# Side-chain edits in a minibinder for a DUF1952 protein

Our target was a DUF1952 domain-containing protein from Chloroflexota.

Target sequence: MFERIVRGIPLWLFREYIEQIGAEGKDDGWLHGEGWRARLTQIEDFEIGSLRVGQVRLEFEGEADSVAGAMAALEPKLMRGGG

Starting binder: MSIKEEAIFLKNRFESLLNELKEKGYEKEMISYVESVLRKKEYGIKQKDYRNAVHFLRFWIELFEKALSQ

All structures and binding effects here were computed, not measured, and could be mistaken.

## Glu27Thr

Consider Glu27Thr, in a binder loop. Relative to the start, predicted affinity was lowered. Glutamate had rested against the target's Gly49 and Ser50, hydrogen-bonding to the serine's backbone and side chain. Threonine may have been too short to do that, though this mutant could not be placed reliably. The start remained our working design.

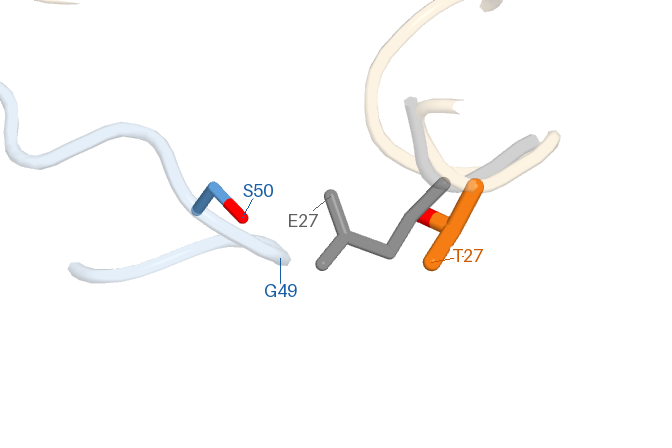
Glu27Thr laid onto the earlier pose, with the old side chain gray, the new one orange, and target Gly49 and Ser50 blue. These views use one predicted model apiece and draw its polar contacts as dashes; the text goes by what most predictions agree on, which may be fewer bonds.

## Phe59Tyr

With Phe59Tyr, in helix 3, the binder was predicted to bind far more avidly. Both rings lay against the target's Gly8 and Pro10, but tyrosine also hydrogen-bonded to the backbone of target Gly54. Its hydroxyl probably anchored a ring that already fitted. This mutant became the working design.

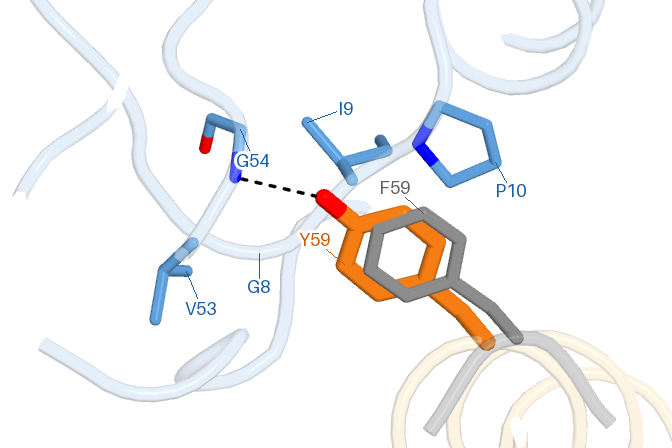
Phe59Tyr beside target Gly8, Pro10 and Gly54.

## Phe56Ile

The binder was next altered by Phe56Ile, also in helix 3, and its modelled grip tightened. Isoleucine kept the ring's contacts with target Ile9, Leu13 and Gly81, while giving up Gly8 and Tyr17. The smaller side chain may have let its neighbors settle differently, since binder Asn52 now leaned on target Tyr17. This edit was carried forward too.

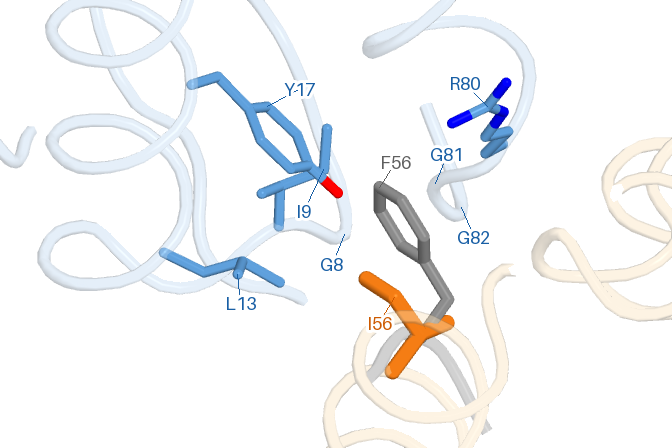
Phe56Ile among target Ile9, Leu13, Tyr17 and Gly81.

## Tyr33Met

Now consider Tyr33Met, in helix 2. Computed affinity fell below that of the working design. Methionine still met the target's Phe46 and Ile48, and even reached Val53, but binder Glu27 lost its hydrogen bonds to target Ser50. Perhaps a flexible chain supported this region less well than a rigid ring. Tyrosine stayed.

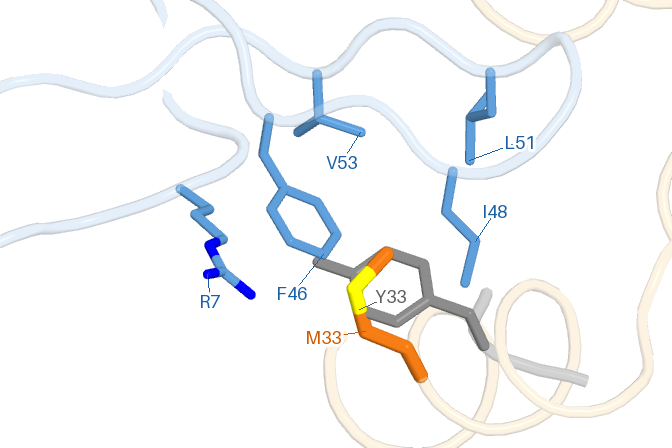
Tyr33Met near target Phe46, Ile48 and Val53.

## Tyr59Val

With Tyr59Val, the binder was expected to bind less avidly. Valine kept contact with target Pro10, but lost Gly8 and the hydrogen bond to Gly54. A short, nonpolar side chain apparently could do only part of tyrosine's job, and the edit was dropped.

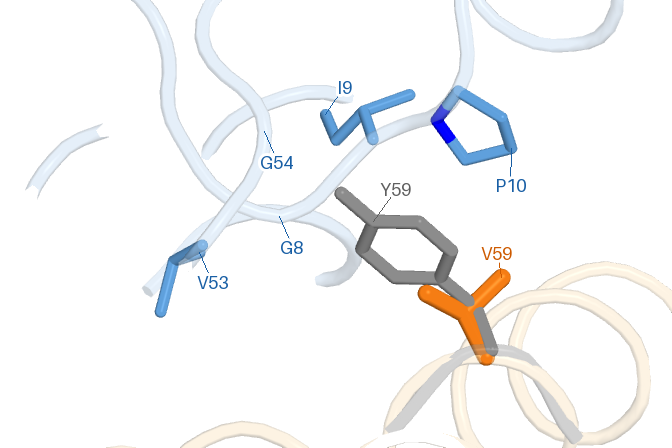
Tyr59Val with target Gly8, Pro10 and Gly54.

## Tyr59Leu

The same position was altered by Tyr59Leu, and the predicted grip loosened greatly. Of tyrosine's target partners, leucine only grazed Pro10. Notice that being larger than valine did not help, which suggested that shape and hydrogen bonding mattered more than hydrophobic bulk. The working design kept Tyr59.

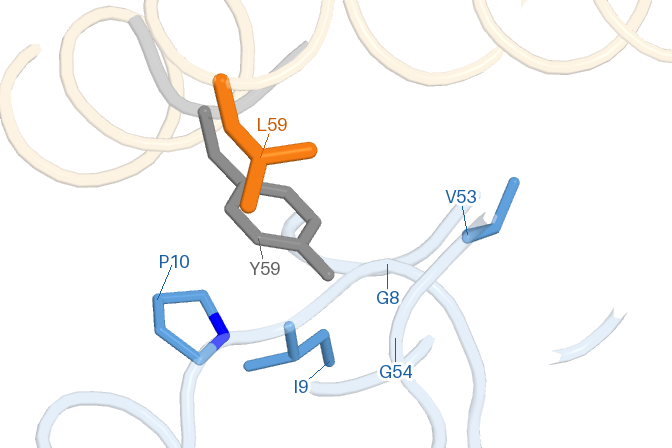
Tyr59Leu with target Gly8, Pro10 and Gly54.

## Met30Leu

Take Met30Leu, in helix 2. Predicted affinity was neither appreciably raised nor lowered. In the working design, methionine touched target Leu51, whereas leucine also reached Ile48 and Ser50. Those added contacts brought no clear benefit, so either hydrophobic side chain seemed adequate. Methionine was retained.

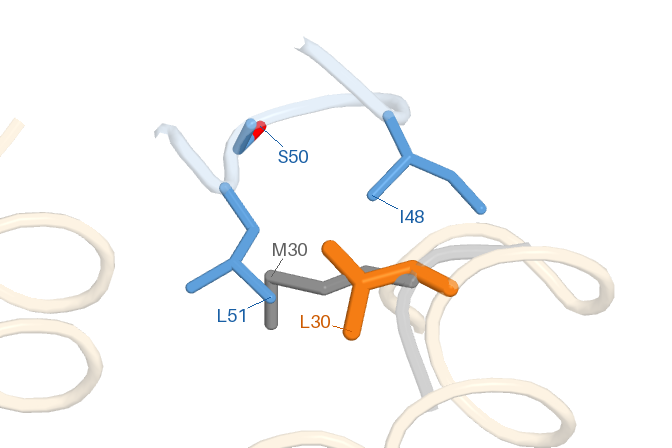
Met30Leu beside target Ile48, Ser50 and Leu51.

## Trp60Leu

With Trp60Leu, in helix 3, the modelled binder bound far less avidly. Tryptophan had spanned the target's Gly8 and Val53, while leucine scarcely reached Gly8. Binder Tyr33 also parted from target Phe46. Glycine leaves the backbone exposed, and a broad, flat indole probably covered that surface as leucine could not. Trp60 stayed.

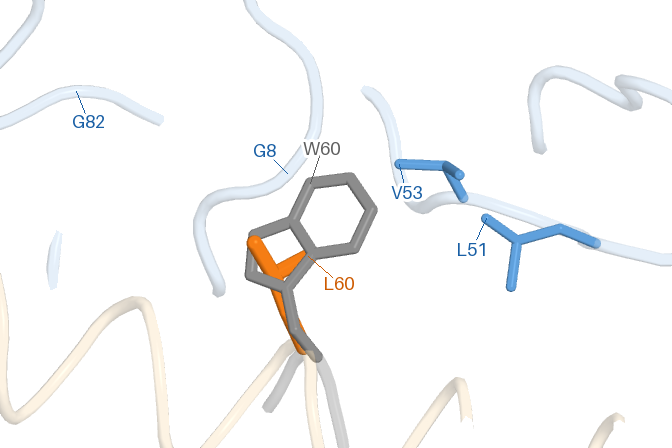
Trp60Leu near target Gly8, Leu51, Val53 and Gly82.

## Tyr59Arg

The binder was then altered by Tyr59Arg, and its computed grip became much looser. No dependable pose emerged, so we cannot say what replaced tyrosine's contacts. A flexible, charged side chain plausibly made a poor match for the target's Gly8 and Pro10. The mutant was set aside.

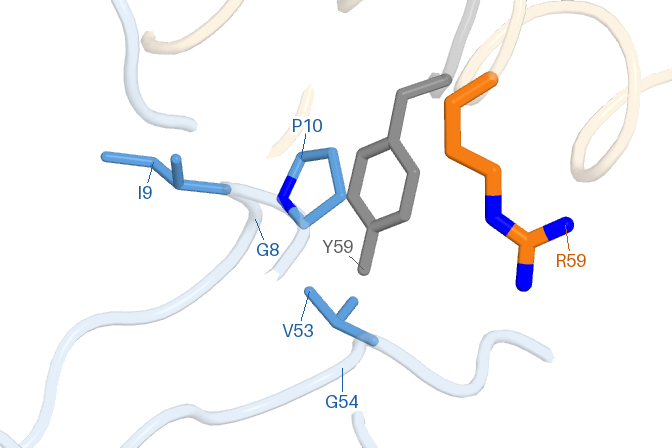
Tyr59Arg with target Gly8, Pro10 and Gly54.

## Lys41Gln

Consider Lys41Gln, in helix 2. Against the working design, predicted affinity was about level. Lysine had touched target Gly82; glutamine instead hydrogen-bonded to the backbone of target Arg80. One contact near the target's C-terminus seemed to substitute for another, with no evident need for the positive charge. Lysine remained.

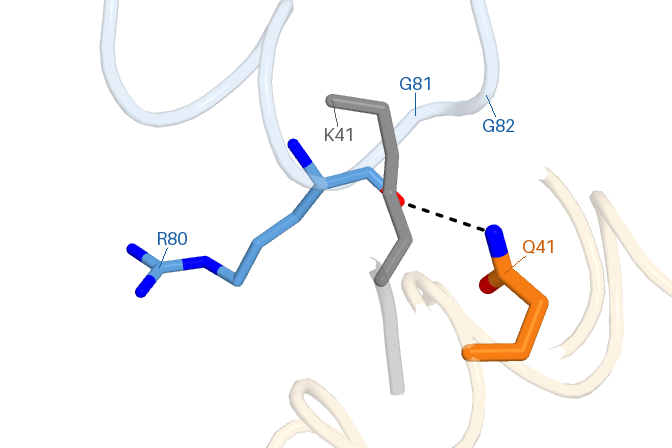
Lys41Gln near target Arg80, Gly81 and Gly82, with the old binder laid onto the new pose.

## Val37Thr

With Val37Thr, also in helix 2, the binder was expected to bind much as before. Valine had only brushed target Gly82, and threonine sat against Gly83. These side chains have similar shapes, and the position apparently tolerated a hydroxyl without rewarding it. The edit was not kept.

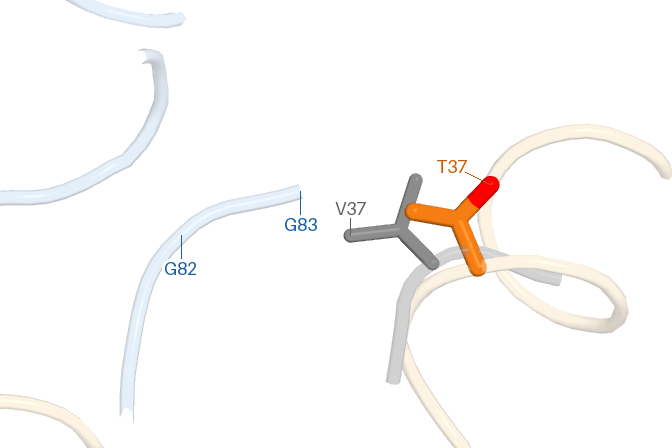
Val37Thr beside target Gly82 and Gly83.

## Asn52Trp

Helix 3 was altered by Asn52Trp, and the binder's predicted grip tightened. Asparagine had touched and hydrogen-bonded to target Tyr17. Tryptophan gave up that bond but spread across the target's Ile9, Leu13, Tyr17, Lys77 and Gly81, and hydrogen-bonded to the Lys77 backbone. The indole likely buried more nonpolar surface while still offering a donor. This mutant became the working design.

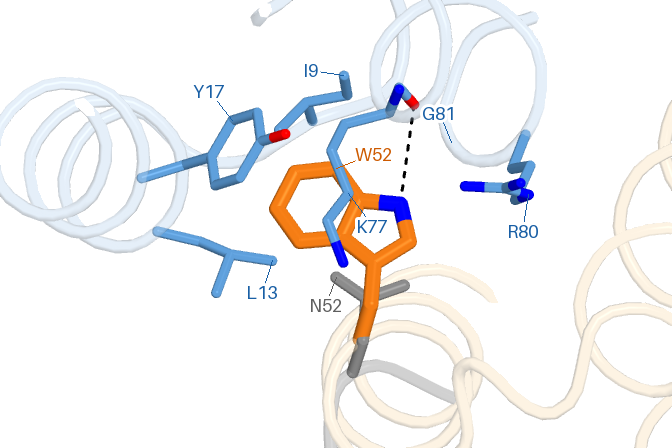
Asn52Trp among target Ile9, Leu13, Tyr17, Lys77 and Gly81.

## Leu63Ala

Now take Leu63Ala, further along helix 3. Computed affinity was lowered. Leucine had nestled against target Val53, whereas alanine merely skimmed Leu51 and Arg52. Binder Tyr59 also lost its hydrogen bond to target Gly54, so trimming this side chain may have both left a gap and disturbed a neighbor. Leucine stayed.

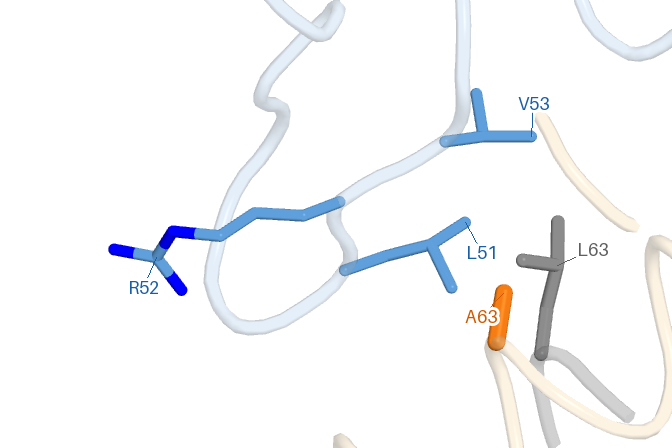
Leu63Ala near target Leu51, Arg52 and Val53.

## Tyr33Asn

With Tyr33Asn, the binder was predicted to bind far less avidly. By now, tyrosine lay against the target's Phe46, Ile48, Leu51 and Gly83, and hydrogen-bonded to the Gly83 backbone. Asparagine made no lasting contact, and binder Glu27 lost its bonds to target Ser50. The small amide was presumably too short and polar for this hydrophobic patch, and the mutant was discarded.

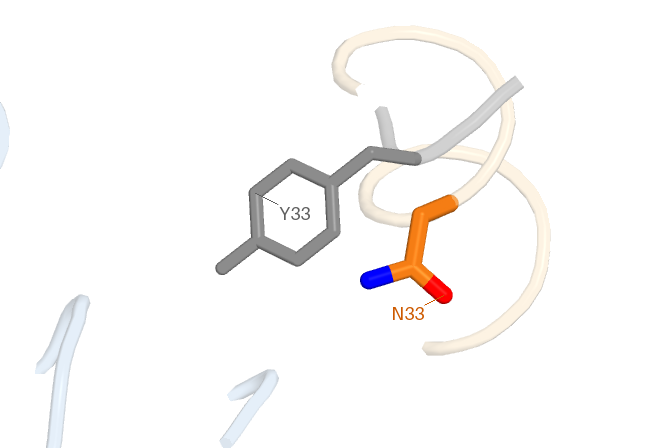
Tyr33Asn with the old binder laid onto the new pose and no target residue near enough to draw.

## Lys41Ser

The binder was altered by Lys41Ser, and its modelled grip stayed about as it was. In this working design, lysine hydrogen-bonded to the backbone of target Arg80, Gly81 and Gly82. Serine hardly reached Arg80, but binder Lys40 picked up a backbone bond to Gly82, perhaps compensating. The working design was unchanged.

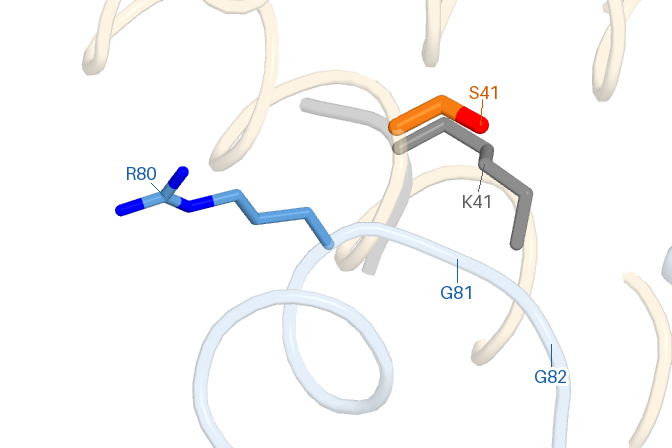
Lys41Ser beside target Arg80, Gly81 and Gly82.

## Ile56Met

Consider Ile56Met. Relative to the working design, predicted affinity fell. Both side chains met the target's Ile9, Leu13 and Gly81, so those contacts did not explain the difference. Compact, branched isoleucine may have fitted better than either flexible methionine or the earlier, bulkier phenylalanine. It was retained.

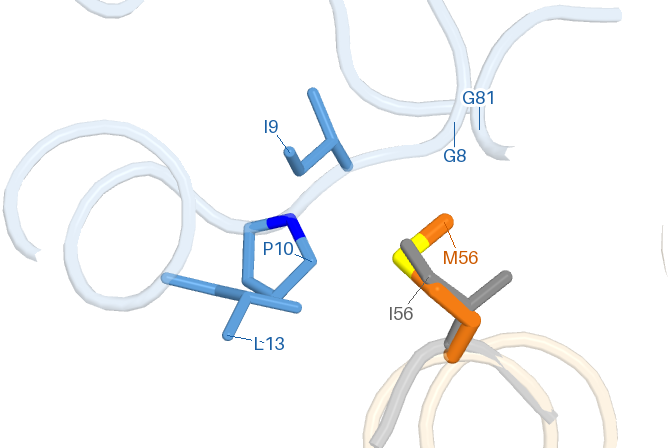
Ile56Met among target Ile9, Leu13 and Gly81.

## Tyr33Phe

With Tyr33Phe, the binder was expected to bind less avidly. The ring still met target Phe46 and Ile48, but lost Leu51 and Gly83, including the backbone hydrogen bond. Since only the hydroxyl had been removed, that group probably helped seat the ring and hold the target's tail. Tyrosine stayed.

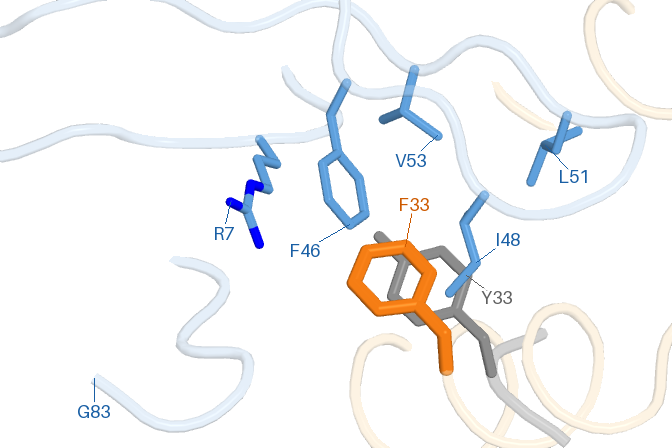
Tyr33Phe near target Phe46, Ile48, Leu51 and Gly83.

## Glu27Arg

The binder's loop was altered by Glu27Arg, and the computed grip loosened. Arginine only grazed target Gly49 and lacked glutamate's hydrogen bonds to Ser50. Together with the threonine mutant, this suggested a need for a hydrogen-bond acceptor with sufficient reach. The edit was dropped.

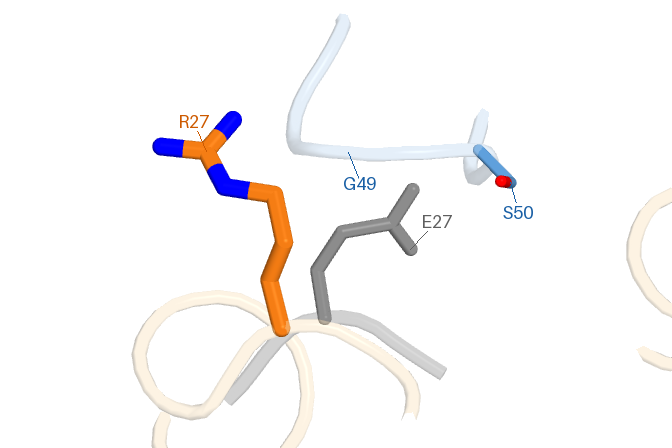
Glu27Arg beside target Gly49 and Ser50.

## Phe59Tyr, Phe56Ile and Asn52Trp together

The best design of the series carried these three edits. It was predicted to bind far better than the start, and its interface was modelled with confidence.

Final binder: MSIKEEAIFLKNRFESLLNELKEKGYEKEMISYVESVLRKKEYGIKQKDYRWAVHILRYWIELFEKALSQ

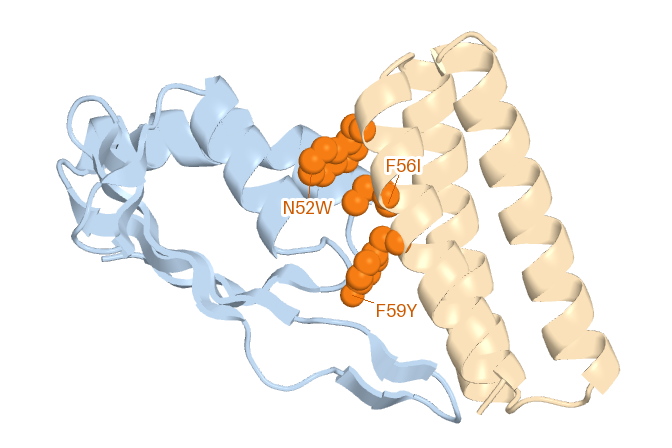
The whole final complex, with the target pale blue, the binder pale orange, and side chains that differ from the start as orange spheres.

So what did this target want? On the binder's helix 3, the predictions favored tryptophan at 52 and isoleucine at 56 against target Ile9 and Leu13. They favored tyrosine at 59, covering target Gly8 and Pro10 while bonding to Gly54, and tryptophan at 60 and leucine at 63 against target Val53. Elsewhere on the binder, they favored tyrosine at 33 for the target's Phe46 and Ile48 patch, and glutamate at 27 for its Ser50. The recurring theme was a ring that both covered target surface and hydrogen-bonded to its backbone.

Binder positions 30, 37 and 41 tolerated the edits tried. The predictions argued against replacing the rings at 33, 59 or 60 with nonaromatic side chains, omitting the hydroxyl at 33 or 59, using phenylalanine or methionine at 56, shrinking 63 to alanine, or giving up the carboxylate at 27.